Side-chain changes in a nanobody against a FinO-like protein

The target was the fertility inhibition FinO-like protein from Cyanobacteriota, possibly a single domain of it.

Target sequence: MQAKSEITLKFSGELPTATPAANKKVEVSLTDQNGIVFTALINAKSWRKAETNTSEFGDWAGAISGKLGQRTDNGFEVVDAGIQIFQKKAKESKPEEGTAVAEAGAAS

Starting nanobody, numbered sequentially along the chain: QVQLQESGGGLVQPGGSLRLSCAASGDISKLYRMGWYRQSPGKQRELVATILRNGGTNHVYSVKGRFTISRENAKNAWYLQMNSLKPEDTGVYYCHAEDDDFRQSWGQGTQVTVSS

The two are predicted to dock like this:
């Protein structure tokens, strides 16, 4: 039997730390509330869209989603990772649909 | 691809200020992203701040309220104003640019030392 591991990392307030990487990707790092560090490669175009959205939306929430990959010293890689930024309503509404299906890194 | 050169680093006491400048060899209005990274001894290079072509800025949490990125397209330069400096801000600061084709350019780095 083979289990399927997926993860969604939610964040707000600021974008995660990012550094340029090869093949038109950015390497993005997030630390969760347990101190576990997740690293992902995100399409640079998707990262640009996320930057633009956080700049334009004002109040926003974000998610990085993908599959759990190899263990690392301080956590895990997230493979086939995607990012999505959602505009929050100013008030009155609190439903967050922060989890989106990660783009499967459909790089053919 | 532009060439980048940092200036303005140095030795400063805690609580002091420095202003870093990044001079570019070409027209920065055509760059998508301009930024600053830093590298402390024994650590990996980390983002400090970015400014996008549309003027949007982003500063990492550890420097918000203390550091401000800005640019002057007419001078082909961008800047990092660093106030309320702490020993933890010590490191080599690199300017960084990304063009529309996702090409990356890095400066050689300028040392910032904050010591009590």
């Amino acid at each position: 039997m083979q289990a399927k591991s997926e993860i969604t990392l939610k964040f707000s307030g600021e974008l995660p730390t990012a550094t340029p990487a090869a093949n038109k990707k950015v390497e993005v790092s997030l630390t969760d509330q347990n101190g576990i560090v997740f690293t992902a490669l995100i399409n640079a175009k998707s990262w640009r869209k996320a930057e633009t959205n956080t700049s334009e939306f004002g109040d926003w929430a974000g998610a990085i989603s993908g599959k759990l990959g190899q263990r690392t010293d301080n956590g895990f890689e997230v493979v086939d990772a995607g990012i999505q930024i959602f505009q929050k309503k100013a008030k009155e509404s609190k439903p967050e649909e922060g989890t989106a299906v990660a783009e499967a890194g459909a790089a053919s | 691809q532009v060439q980048l050169q940092e200036s303005g680093g140095g030795l400063v006491q805690p609580g002091g200020s420095l202003r870093l400048s990044c001079a570019a060899s070409g027209d920065i209005s055509k760059l998508y992203r301009m930024g600053w990274y830093r590298q402390s001894p024994g650590k990996q290079r980390e983002l400090v701040a970015t400014i996008l072509r549309n003027g949007g800025t982003n500063h990492v949490y550890s420097v918000k309220g203390r550091f401000t990125i800005s640019r002057e397209n007419a001078k082909n330069a961008w800047y990092l104003q660093m106030n309320s400096l702490k020993p933890e801000d010590t490191g080599v600061y690199y300017c960084h640019a990304e063009d529309d084709d996702f090409r990356q350019s890095w400066g050689q780095g300028t040392q910032v030392t904050v010591s009590s």

All structures and effects described here came from comparing computer predictions of the complex, and none was measured.

The first design made the change E98P in the nanobody's CDR3, where the glutamate formed a salt bridge with target R48. It was predicted to bind far worse than the starting nanobody, and no reliable binding arrangement emerged. Proline removes the charge and restricts the backbone, and either effect could have unsettled the loop.

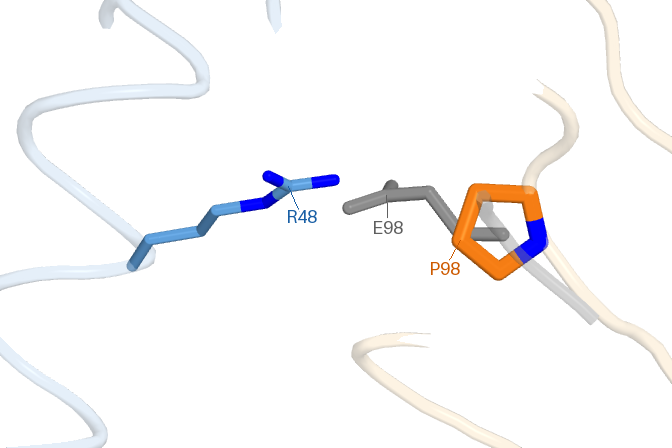
E98P laid onto the earlier design's pose near target R48, with the old side chain gray, the new one orange and target residues blue. Only one of the repeated predictions is pictured each time, with dashes for its possible hydrogen bonds; the description keeps to bonds found in a majority of the models.

Y32Q altered a CDR1 tyrosine that lay against target R48 and hydrogen-bonded to its backbone. The change was predicted to be very harmful, leaving the nanobody's placement uncertain. Glutamine can make hydrogen bonds, but it lacks the broad aromatic face that probably supported the arginine.

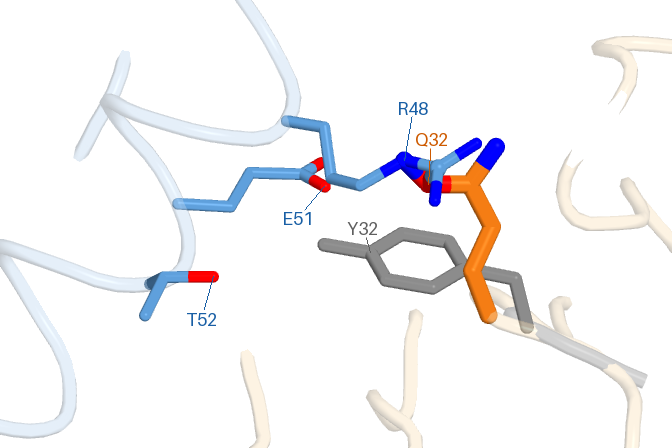
Y32Q with target R48, E51 and T52.

E98D shortened the acidic side chain that paired with target R48. Binding was predicted to be much worse, with no dependable model of the complex. Since aspartate keeps the charge but is one carbon shorter, the salt bridge may have depended on glutamate's reach.

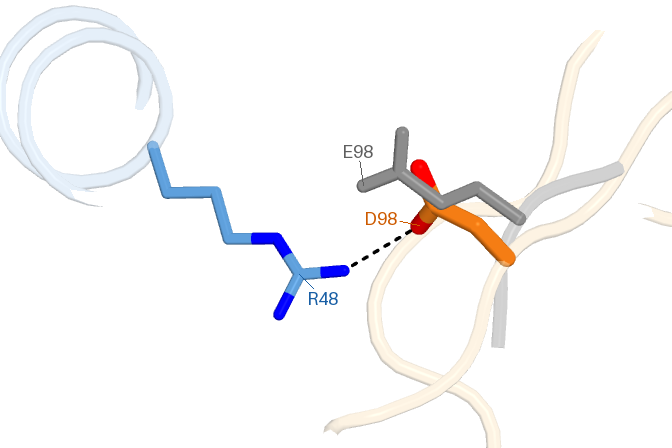
E98D with target R48.

E98K put lysine in place of the same salt-bridging glutamate. This design was predicted to bind far worse and had no well-defined position on the target. An attraction to target R48 had presumably become a repulsion.

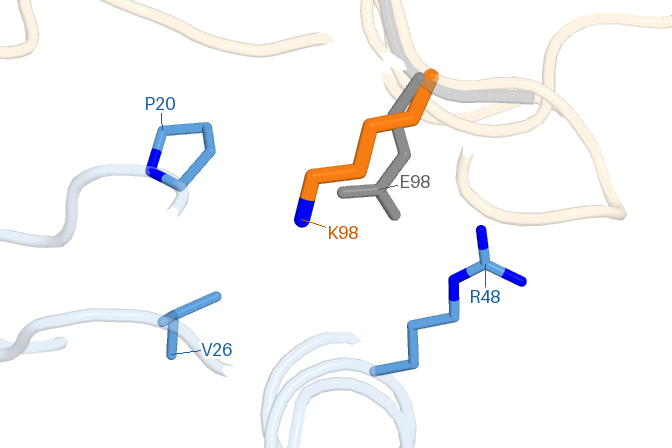
E98K laid onto the earlier design's pose, with target P20, V26 and R48.

With E98R, the acidic partner of target R48 became an arginine itself. The substitution was predicted to be very harmful, and the docking was unresolved. Arginines sometimes stack on one another, but nothing suggested that this could replace the pairing of opposite charges.

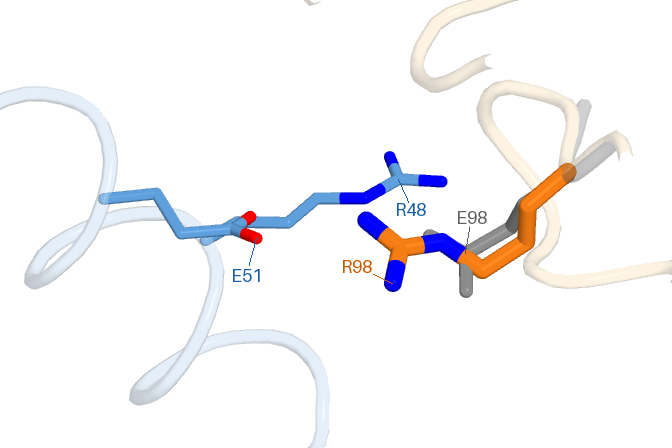
E98R laid onto the earlier design's pose, with target R48 and E51.

Another design combined E98R with Q104S, changing both the partner of target R48 and a CDR3 glutamine that rested on target P20. It was predicted to bind much worse and gave no trustworthy complex. E98R had done as much alone, so little could be learned about the serine.

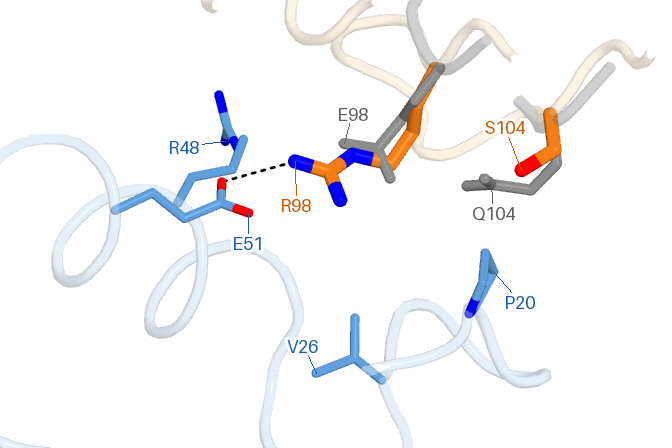
E98R and Q104S with target P20, V26, R48 and E51.

Y32R replaced the CDR1 ring that met both the side chain and backbone of target R48. Far worse binding was predicted, without a credible arrangement of the two proteins. The change removed an aromatic surface and brought positive charge toward the target's arginine, both plausible costs.

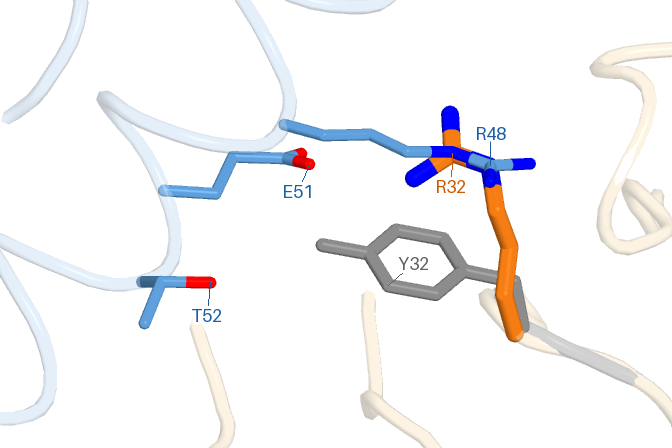
Y32R laid onto the earlier design's pose, with target R48, E51 and T52.

R33Q changed a CDR1 arginine that made a salt bridge with target E51 while sitting near the like charge of target R48. It was predicted to be very harmful, and no binding mode could be assigned with confidence. The attraction to E51 apparently mattered more than any repulsion from R48. The starting nanobody was still the running best.

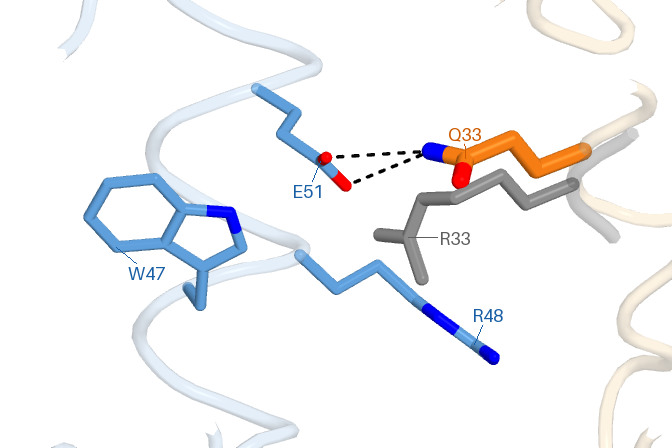
R33Q with target W47, R48 and E51.

D100N and F102Y were made together in CDR3. The aspartate had a backbone hydrogen bond with target R48, and the phenylalanine lay against target K24, A44, K45 and R48. The pair was predicted to be helpful, and this design became the running best. N100 and Y102 kept the same contacts, which left the gain unexplained, and neither change could be credited separately.

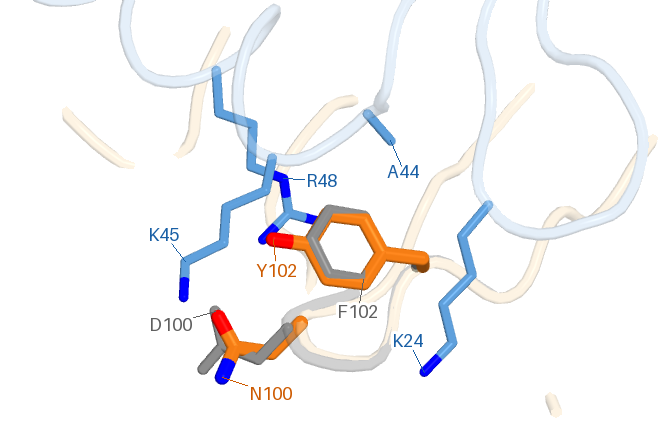
F102Y and D100N with target K24, A44, K45 and R48.

On that background came D99S and Y102W. D99 had its own backbone hydrogen bond with target R48, and Y102 touched target K24, A44, K45 and R48. The design was predicted to bind worse than the running best. S99 preserved the hydrogen bond, while W102 kept the other contacts but lost K24. The bulkier ring may have fitted less well, or the loss of an acid near this basic patch may have mattered.

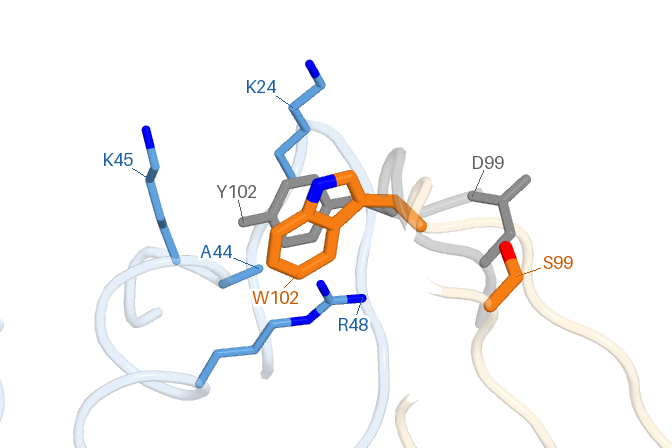
Y102W and D99S with target K24, A44, K45 and R48.

Y102E exchanged the ring lying among target K24, A44, K45 and R48 for an acid. This was predicted to be very harmful, and the complex could not be modelled reliably. Although the patch is positively charged, lysine and arginine also have long hydrocarbon stems, which a ring probably covered better than glutamate could.

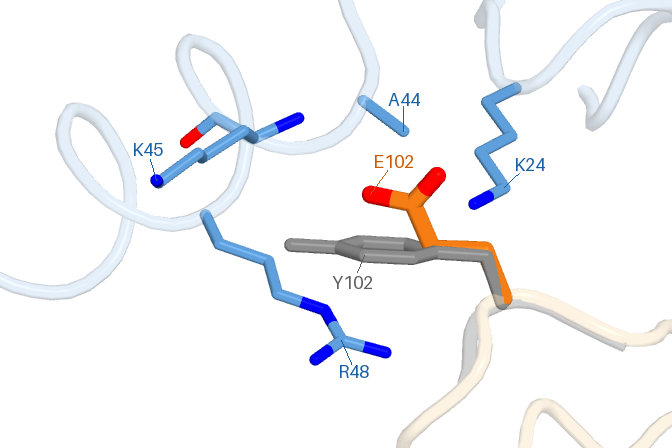
Y102E laid onto the earlier design's pose, with target K24, A44, K45 and R48.

Y32L returned to the CDR1 tyrosine, which in the running best simply leaned on target R48. The design was predicted to bind far worse, with its position on the target in doubt. Leucine is hydrophobic but smaller and not flat, so hydrophobicity alone seemed insufficient here.

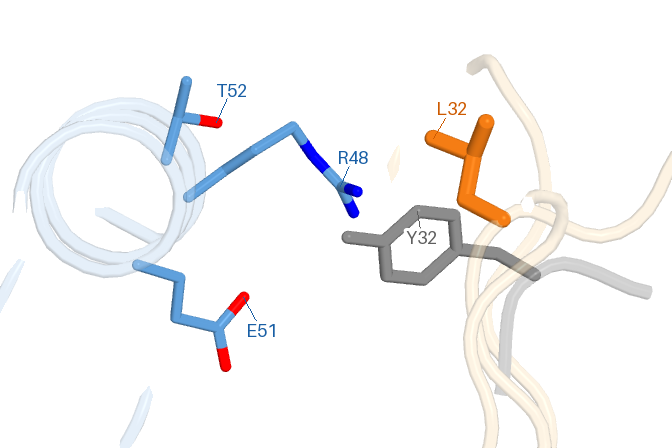
Y32L with target R48, E51 and T52.

E98V and D99E changed neighboring CDR3 residues, the first salt-bridged to target R48 and the second linked to it by a backbone hydrogen bond. Together they were predicted to be very harmful, and no convincing complex formed. Loss of E98 was a likely cause, given the earlier single changes, though the effect of D99E was not isolated.

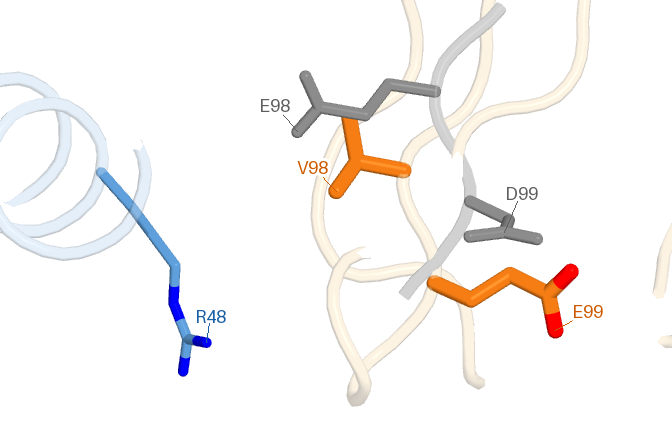
E98V and D99E with target R48.

Y32W enlarged the aromatic side chain resting on target R48. The resulting nanobody was predicted to bind better and became the running best. W32 stayed against R48 and added a hydrogen bond to target E51, while nanobody N54 in CDR2 gained one to target S55. Tryptophan probably suited the site because it offers both a flat face for the arginine and a ring NH for the glutamate.

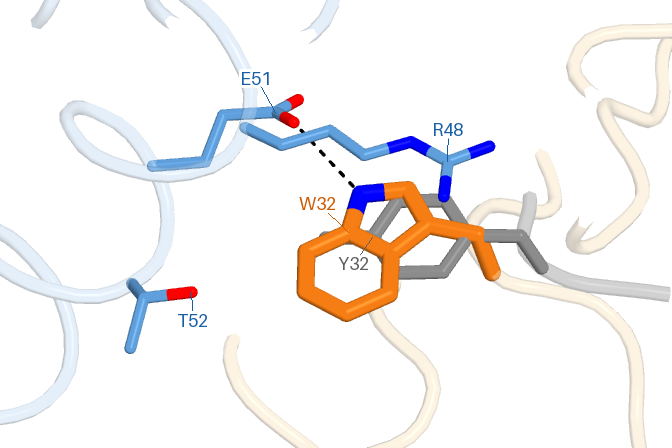
Y32W with target R48, E51 and T52.

L52I changed the branching of a CDR2 side chain in contact with target E51. It was predicted to be helpful and was carried forward in the running best. I52 still touched E51. Elsewhere, nanobody N58 gained a hydrogen bond to the backbone of target L15, and nanobody Y61 lost its backbone hydrogen bond with target E14. A subtle adjustment of fit was possible, but this exchange of contacts gave no clear explanation.

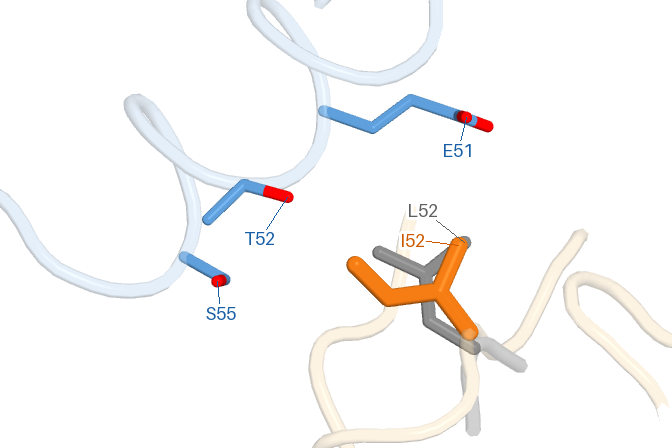
L52I with target E51, T52 and S55.

I52G removed that side chain from its place against target E51. Binding was predicted to be far worse. G52 made no consistent contact, and the nanobody shifted. Its W32 lost the hydrogen bond to target E51, and its framework residue Y37 lost both a hydrogen bond to the backbone of target A18 and contact with T19. Nanobody D101 gained a backbone hydrogen bond with target K24. Bulk at position 52 seemed to help hold the wider interface in register.

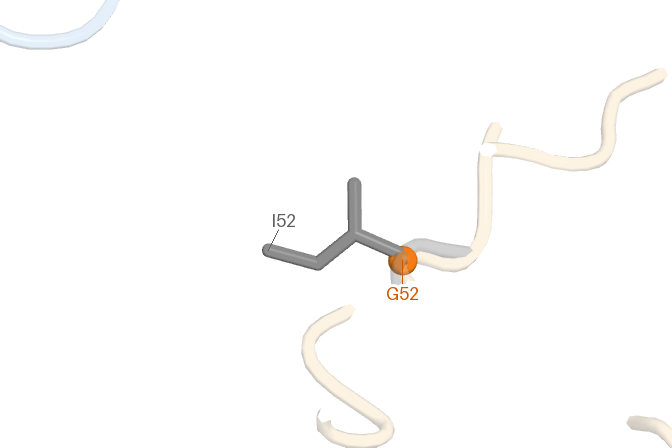
I52G, with the old nanobody laid onto the new pose and no target residue near enough to be drawn.

E98Y and Y102E swapped the acid paired with target R48 and the ring lying on target K24, A44, K45 and R48. The swap was predicted to be very harmful. E102 took over the salt bridge and touched K24, A44 and K45, while Y98 met target P20, V26 and A44 and hydrogen-bonded to the backbone of K25. Nanobody D101 and Q104 gained hydrogen bonds with target K24 and A21, respectively, but the bonds from W32 to target E51 and from Y37 to target A18 disappeared. A salt bridge from another position apparently could not substitute for the original arrangement.

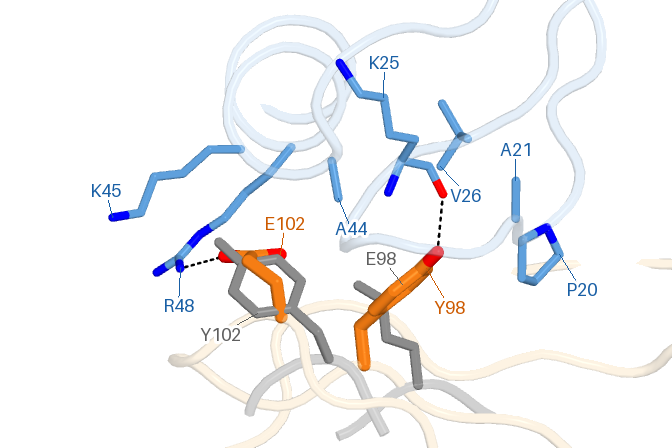
Y102E and E98Y with target P20, A21, K25, V26, A44, K45 and R48.

Q104W placed a large ring where the CDR3 glutamine rested on target P20. This design was predicted to bind worse than the running best. W104 spread across target A18, T19 and P20, and nanobody Y61 regained its bond with target E14. However, Y37 lost contact with target T19, and framework K64 lost its salt bridge with E14. The extra bulk may have displaced useful framework contacts.

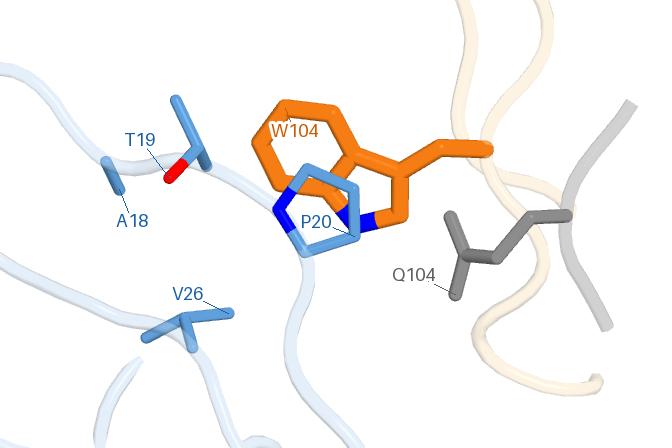
Q104W with target A18, T19, P20 and V26.

The best design overall carried Y32W, L52I, D100N and F102Y. It was predicted to bind far better than the starting nanobody, and its interface was modelled with confidence.

Final nanobody sequence: QVQLQESGGGLVQPGGSLRLSCAASGDISKLWRMGWYRQSPGKQRELVATIIRNGGTNHVYSVKGRFTISRENAKNAWYLQMNSLKPEDTGVYYCHAEDNDYRQSWGQGTQVTVSS

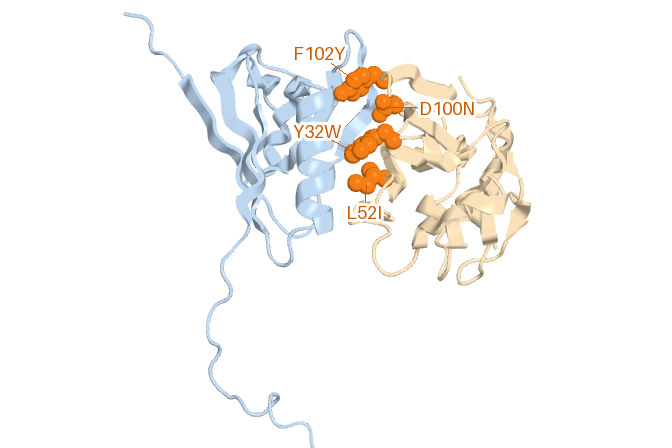
The whole final complex, with the target pale blue, the nanobody pale orange and side chains that differ from the start as orange spheres.

The predictions favored a binder built around R48 and E51 on the target's helix. R48 called for glutamate at nanobody position 98 and aromatic rings at 32 and 102, with backbone hydrogen bonds involving 99 and 100. Tryptophan did best at 32, where it also reached E51. Tyrosine at 102 did best in combination with asparagine at 100. E51 was served by arginine at 33 and a branched hydrophobic side chain at 52, preferably isoleucine.

Around this center, the favored design kept nanobody Y37, H96, Q104 and W106 against the target strand from A18 to P20, along with links from N54 to target S55, N58 to target L15 and K64 to target E14. Of these positions only 104 was varied. The predictions argued against shortening, neutralizing or reversing the acid at 98, giving up the ring at 32 or 102, neutralizing R33, emptying position 52 or putting tryptophan at 104.